The starting design was an antibody Fv modelled against a ferrous iron transporter FeoA-like domain-containing protein from Bacteroidota.

Target sequence: MLRLSELIQGQKGMIRKIEDGPFAVQLMEMGFIIDKPVQVDHIAPFGDPIAVQIAGYVLSIRKADAAHVWVEL

Starting design: VH: QVQLVQSGAEVKKPGASVKVSCKASGYTFTDYNINWMRQAPGQGLEWMGWIDPEEGDKKYADKFQGRVTFTLDTSISTAYMELSRLRSDDTAVYYCARKDRSLRYLDYWGQGTLVTVSS VL: DVVMTQSPLSLPVTLGQPASISCRSSQSLEQGPVVPALHWYLQKPGQSPQLLIYKDSNRYSGVPDRFSGSGSGTDFTLKISRVEAEDVGVYYCMQVVGPTTTFGQGTKLEIK

Predicted structure:
Amino acid sequence: MLRLSELIQGQKGMIRKIEDGPFAVQLMEMGFIIDKPVQVDHIAPFGDPIAVQIAGYVLSIRKADAAHVWVEL
Amino acid sequence: QVQLVQSGAEVKKPGASVKVSCKASGYTFTDYNINWMRQAPGQGLEWMGWIDPEEGDKKYADKFQGRVTFTLDTSISTAYMELSRLRSDDTAVYYCARKDRSLRYLDYWGQGTLVTVSS
Amino acid sequence: DVVMTQSPLSLPVTLGQPASISCRSSQSLEQGPVVPALHWYLQKPGQSPQLLIYKDSNRYSGVPDRFSGSGSGTDFTLKISRVEAEDVGVYYCMQVVGPTTTFGQGTKLEIK
């Protein structure tokens, strides 16, 4: 498994784990749900933030927070 | 050239429903979410929600949850917004717009559809 | 949840003079996971809104360079260096936060 922050542009994964933390509930509310897909849409020029396709929309998420989401390719 | 063309003006009585169409052309319909907004006479823009033509996912603004429904007919590249149990304060111009995937702005808007609710 | 507050709501300006419109978000998202996007639109009389500035400071294609945007966090500004007659209309800021979108109330720019 990889952290979402480790994916490159265009890679798609299945969400397998969200680490406990101060923003875990917010991430779930934004559509980060176990066994749901996520895809990296693009990465900002300096590598942060990353834009991901999730739950029918595109979300710009900070890389440090994306690192708490684990995906299987 | 990208274009969003909406259905014509409607006059409705309180308690009725209205369905506004938004036909897209000049781009791949499933590549962009369709957002819906309204604007009461002399008032500001109000966001109502969006629908994803690729997967059918939707988001309704809290104010409209339970009264608004977004649907699609992808075979004719058309989005629909239906608002039920109309009240006089639902009188507004209703807009559709497409949302850019990466930059998340609304770059092309329909011409607007006036819906008048009067008794 | 998030409220976008614009000021002023009415902005009479003399032709050729500068104009400045402010937009303030009720919530800072600097410490959360989501990065918002802030855009500016102009609705000319009788028209649909048109995009002017995206992601704080970027001019959309075809927008004159007398329009500029700035700001971060909760405070954003749209400036017009020299107002022209075609700039008349209502200016809206729009913030995108995750799956949701919020417009400011609008600023009506008029020529004195």

All structures here were predicted by computer, and each outcome was calculated at their interface, not measured. Numbering is sequential along each chain. Antibody residues are marked VH or VL, and all others belong to the target.

The Fv sat on two main patches. In CDR-L1, the backbone of VL Leu29, Gly32, Pro33 and Val34 hydrogen-bonded to target Arg62, while VL Val35 paired its backbone with target Ser60. VL Pro33 and Val34 also lay against the target helices. At the other patch, VH Asn33, Trp50, Asp52 and Asp57 gathered around the target loop at Gly56, with VL Pro99 against target Tyr57. From CDR-H3, VH Arg101 and Ser102 reached the target strands.

The first mutant combined VL glycine 32 to alanine with VL proline 99 to glutamate, and the modelled interface deteriorated sharply. No reliable pose emerged, so new contacts could not be read. Alanine may have strained the turn bonding to Arg62, or glutamate may have been a poor neighbour for target Tyr57.

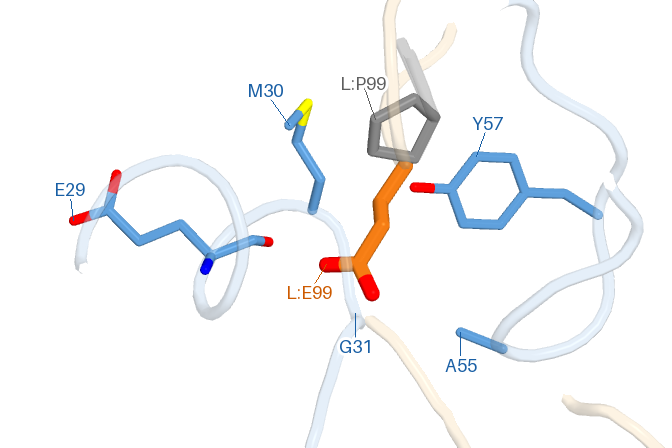
VL proline 99 to glutamate near target Met30 and Tyr57, with the old side chain gray, the new one orange and target residues blue. Dashes in these pictures mark polar contacts in a single prediction; a bond that most other predictions lack is treated as absent in the text.

With VH aspartate 52 to asparagine, the modelled interaction got stronger. The CDR-H2 aspartate had only rested against Gly56, whereas asparagine also hydrogen-bonded to its backbone. An amide can donate a hydrogen bond where a carboxylate of similar size cannot, which probably explained the gain. This mutant became the parent sequence.

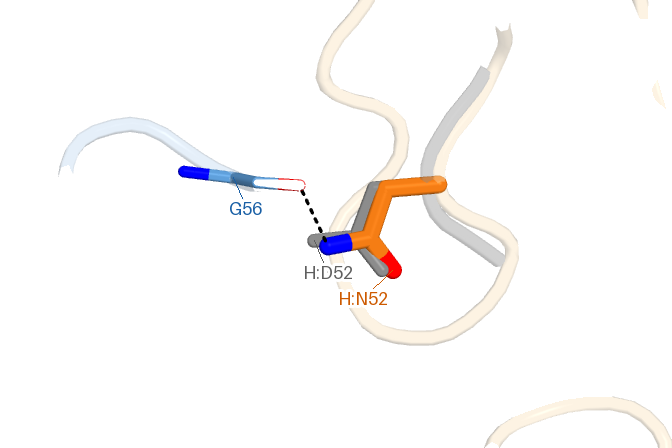
VH aspartate 52 to asparagine beside target Gly56.

Next came VH aspartate 57 to tyrosine together with VL glutamine 31 to glutamate, and the modelled interface improved. Tyrosine lay against Ala55 and Gly56 as aspartate had, and VL position 31 still only grazed Phe23. Removing a charge from beside an uncharged loop may have helped, though this pair alone could not assign the credit. Both mutations entered the parent sequence.

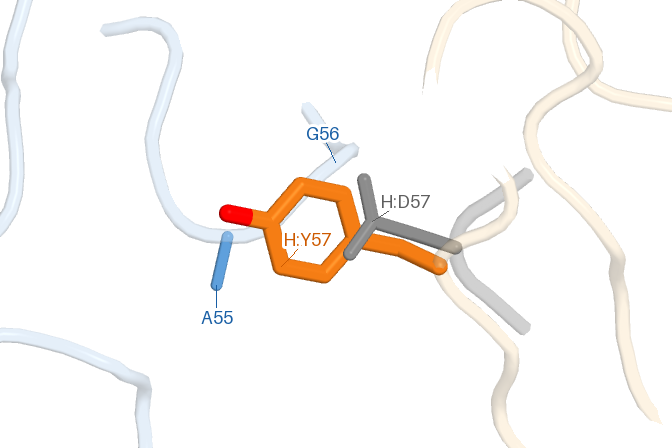
VH aspartate 57 to tyrosine beside target Ala55 and Gly56.

Changing VL glycine 98 to leucine made the modelled interaction much weaker. This CDR-L3 glycine had lightly touched target Tyr57 and Leu59, and the mutant could not be placed with confidence. The site may have lacked room for a side chain, or the loop may have needed glycine's flexibility.

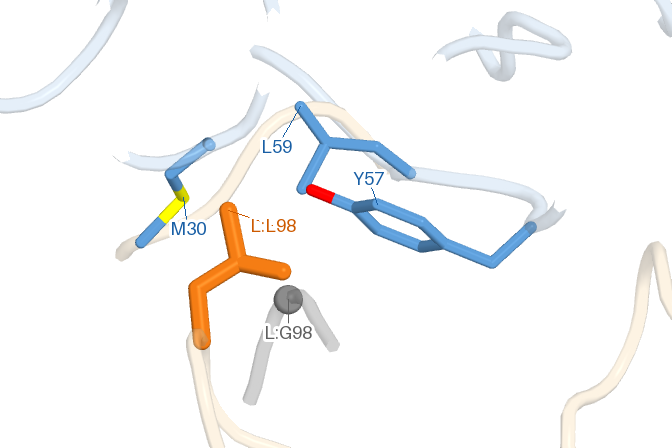
VL glycine 98 to leucine, laid onto the parent's pose, with target Met30, Tyr57 and Leu59.

After VL valine 35 to tyrosine, the modelled interface deteriorated greatly. Tyrosine kept valine's contacts with Pro49, Ser60 and Arg62, reached Ile61 and hydrogen-bonded to Arg62. VH Arg101 also gained a bond to target Gln53. These added contacts did not explain the loss, and valine stayed.

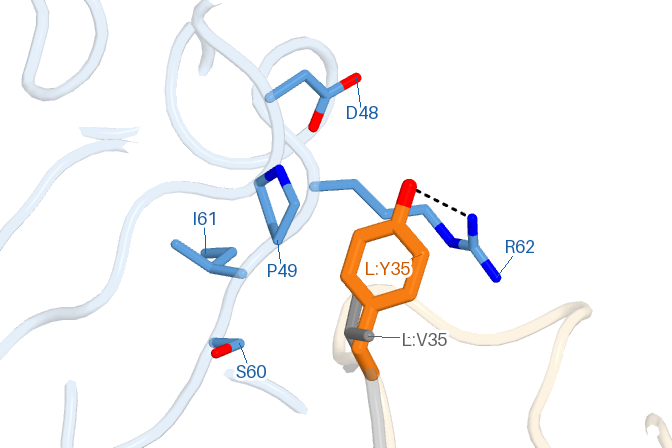
VL valine 35 to tyrosine among target Pro49, Ser60, Ile61 and Arg62.

VL glycine 98 to lysine gave a far weaker modelled interaction. Lysine brushed Met30 in place of target Tyr57 and Leu59. Elsewhere, VH Arg101 came off target Val58 and VL Leu29 lost its bond to target Arg62, suggesting that the long side chain disturbed how the Fv was seated.

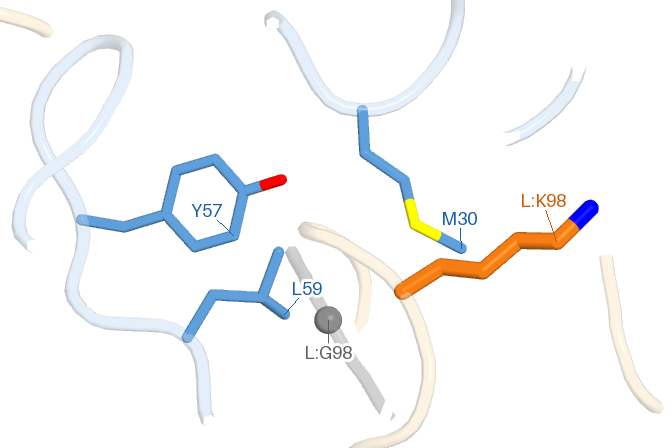
VL glycine 98 to lysine near target Met30, Tyr57 and Leu59.

VL proline 33 to tryptophan was paired with VL valine 34 to isoleucine, and the modelled interface deteriorated. Tryptophan kept proline's contacts, added Met30 and Ile61, and hydrogen-bonded to Gln26. Isoleucine still lay on Met30 and Leu59. However, the backbone at VL positions 29, 32 and 34 no longer bonded to Arg62. The added bulk may have displaced the loop, at a cost that extra packing did not repay.

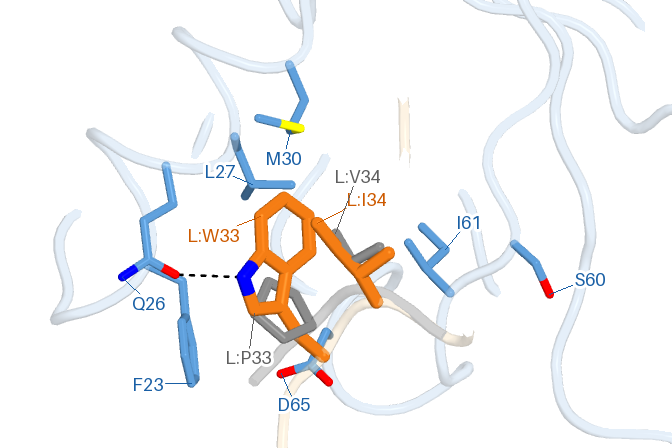
VL proline 33 to tryptophan and valine 34 to isoleucine, with target Phe23, Gln26, Leu27, Met30 and Ile61.

With VH tyrosine 57 to phenylalanine and VL glycine 98 to arginine, the modelled interaction got much weaker. There was no dependable pose to inspect. The earlier results at VL position 98 made arginine the likelier cause, although losing the tyrosine hydroxyl was not tested separately.

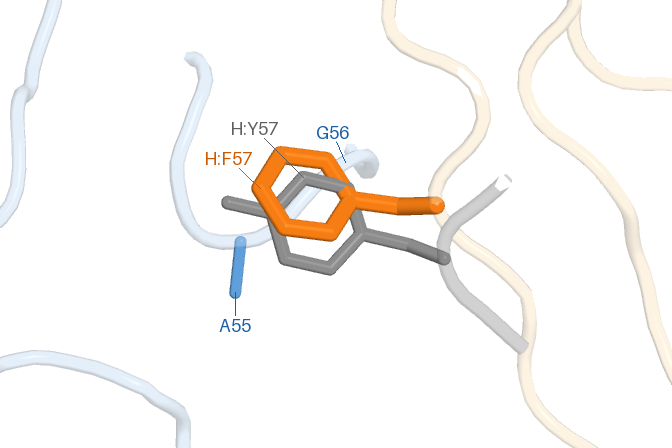
VH tyrosine 57 to phenylalanine beside target Ala55 and Gly56.

Reverting VH tyrosine 57 to aspartate made the modelled interface deteriorate markedly. Close packing against Ala55 and Gly56 dwindled to a faint touch. Because VL Glu31 remained, this mutant isolated VH position 57 and pointed to it as the source of the earlier paired gain.

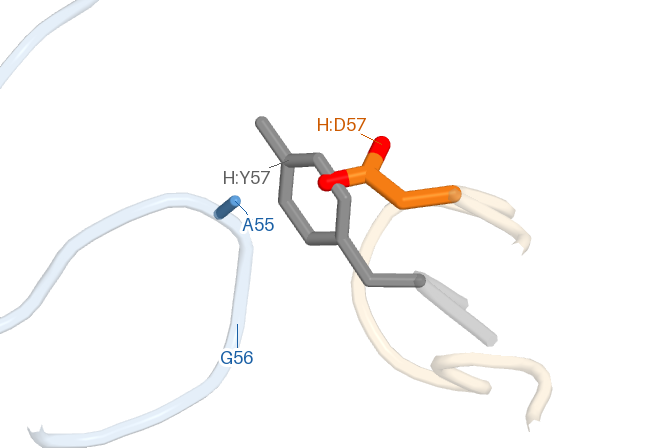
VH tyrosine 57 to aspartate next to target Ala55 and Gly56.

VH tyrosine 57 to alanine left the modelled interaction about unchanged, and the parent sequence kept tyrosine. Alanine, like aspartate, scarcely reached Ala55 and Gly56, so the ring's packing seemed dispensable. The trouble with aspartate was more likely its charge, which is costly to shield from water without a partner.

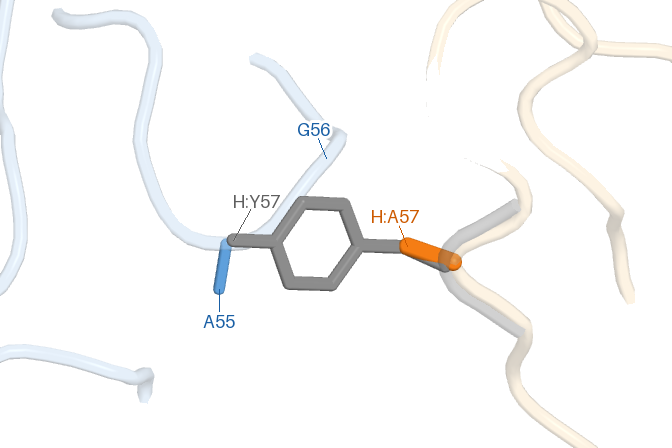
VH tyrosine 57 to alanine with target Ala55 and Gly56.

The modelled interface deteriorated steeply with VH asparagine 52 to leucine. Leucine still rested on Gly56, but its nonpolar side chain could not bond to the backbone. Together with the aspartate result, this suggested that the hydrogen bond mattered more here than filling the space.

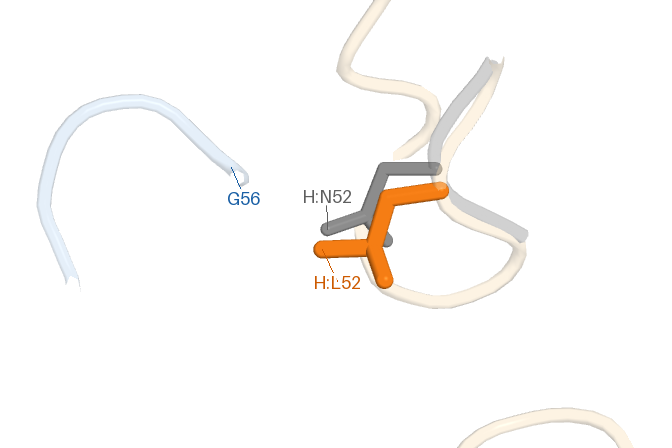
VH asparagine 52 to leucine beside target Gly56.

A mutant carrying VH tyrosine 57 to threonine and VL proline 33 to leucine had a much weaker modelled interaction. Threonine only skimmed Ala55 and Gly56. Leucine gave up proline's packing on Phe23, Gln26 and Leu27 and its backbone bond to Arg62, and VH Arg101 left target Val58. Since VH position 57 had tolerated alanine, losing the rigid proline was probably the larger problem.

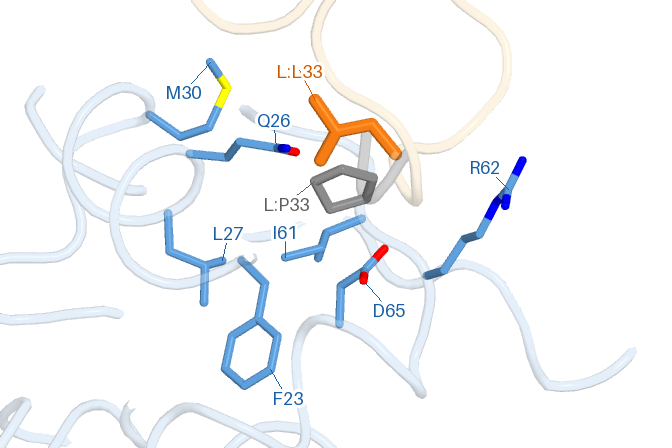
VL proline 33 to leucine among target Phe23, Gln26, Leu27, Arg62 and Asp65.

When VH tyrosine 57 to methionine accompanied VL glycine 98 to aspartate, the modelled interface deteriorated severely. Methionine preserved the contact with Ala55 and Gly56, and aspartate now pressed against target Tyr57. A carboxylate against that ring was a plausible but unisolated cause, consistent with every other side chain tried at VL position 98.

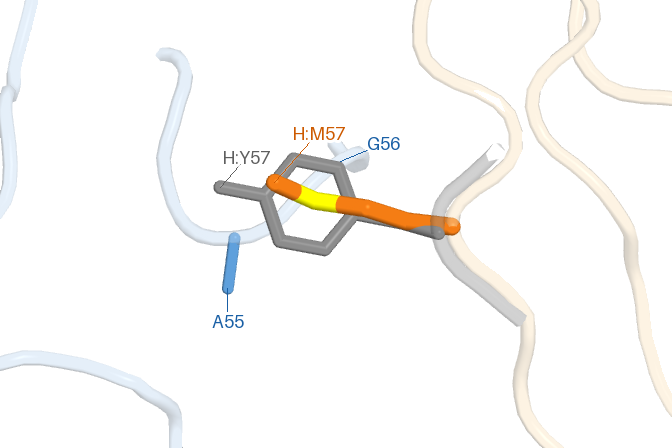
VH tyrosine 57 to methionine beside target Ala55 and Gly56.

VL glutamate 30 to arginine plus VL valine 35 to leucine made the modelled interaction far weaker. VL position 30 went from grazing Arg62 to bonding with it through the backbone, and leucine retained valine's contacts. Yet VL Val34 lost its bond to target Arg62, and VH Arg101 slipped off target Val58. Either a positive charge near Arg62 or the longer leucine could have unsettled the loop.

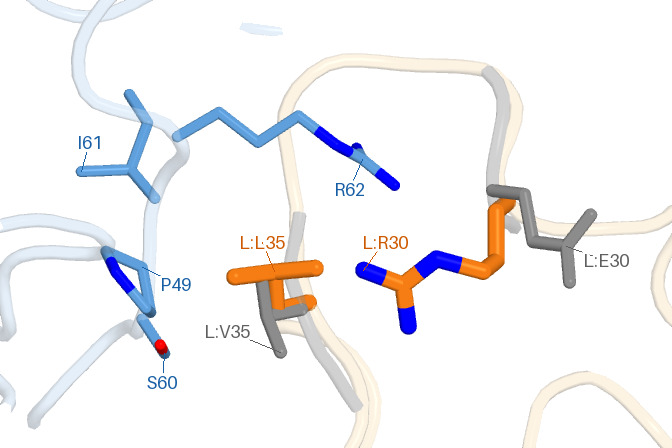
VL valine 35 to leucine and glutamate 30 to arginine, with target Pro49, Ser60, Ile61 and Arg62.

On changing VL leucine 29 to glutamine, the modelled interface improved. Leucine's backbone had bonded to Arg62, but glutamine made no lasting target contact. VL Val35 also stopped packing against target Ser60, though their backbone bond survived. The contacts did not account for the gain. The mutation joined the parent sequence.

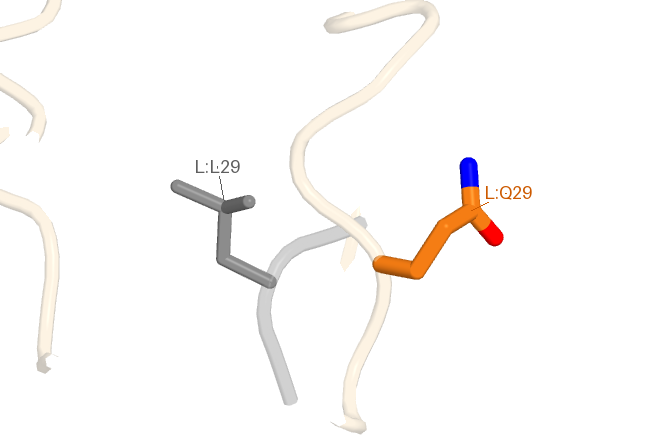
VL leucine 29 to glutamine, with no target residue near enough to be drawn.

With VL glycine 32 to tyrosine, the modelled interaction got much weaker. The backbone bond to Arg62 persisted, so no lost contact explained the result. Glycine may have allowed a loop shape that other residues adopt poorly, which would also fit the earlier mutant containing alanine there.

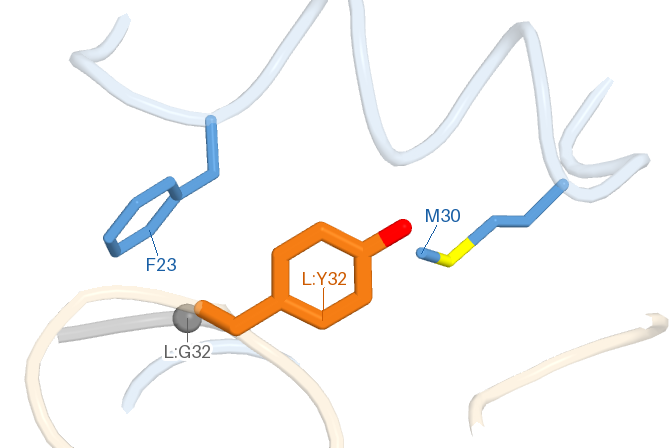
VL glycine 32 to tyrosine near target Phe23 and Met30.

The best design overall carried VH aspartate 52 to asparagine, VH aspartate 57 to tyrosine, VL leucine 29 to glutamine and VL glutamine 31 to glutamate. Its interface was confidently predicted, and its modelled interaction was far stronger than that of the starting design.

Final design: VH: QVQLVQSGAEVKKPGASVKVSCKASGYTFTDYNINWMRQAPGQGLEWMGWINPEEGYKKYADKFQGRVTFTLDTSISTAYMELSRLRSDDTAVYYCARKDRSLRYLDYWGQGTLVTVSS VL: DVVMTQSPLSLPVTLGQPASISCRSSQSQEEGPVVPALHWYLQKPGQSPQLLIYKDSNRYSGVPDRFSGSGSGTDFTLKISRVEAEDVGVYYCMQVVGPTTTFGQGTKLEIK

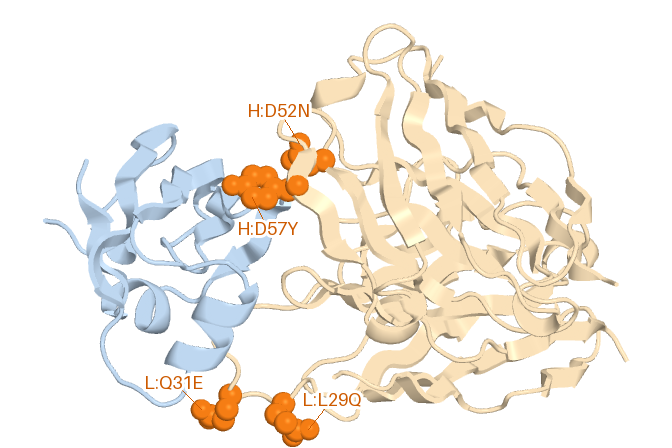
The final complex, with the target pale blue, the Fv pale orange and side chains that differ from the start as orange spheres.

For this target, the predictions favored a compact CDR-L1, with VL Gly32, Pro33, Val34 and Val35 offering backbone hydrogen bonds to target Ser60 and Arg62. Modest nonpolar side chains on that loop covered target Phe23, Leu27, Met30, Pro49 and Leu59. Every mutant with more bulk in this stretch fared worse, even when it gained contacts. Just outside it, glutamine was preferred to leucine at VL position 29, for unclear reasons.

Around target Gly56, the predictions favored a small hydrogen-bond donor, asparagine, at VH position 52, alongside the unchanged VH Asn33 and Trp50. Tyrosine or alanine suited VH position 57. In CDR-L3, they favored keeping VL Gly98 next to VL Pro99, which lay against target Met30 and Tyr57. The choices to avoid were aspartate at VH positions 52 and 57, leucine at VH position 52, added bulk at the CDR-L1 tip and a side chain at VL position 98.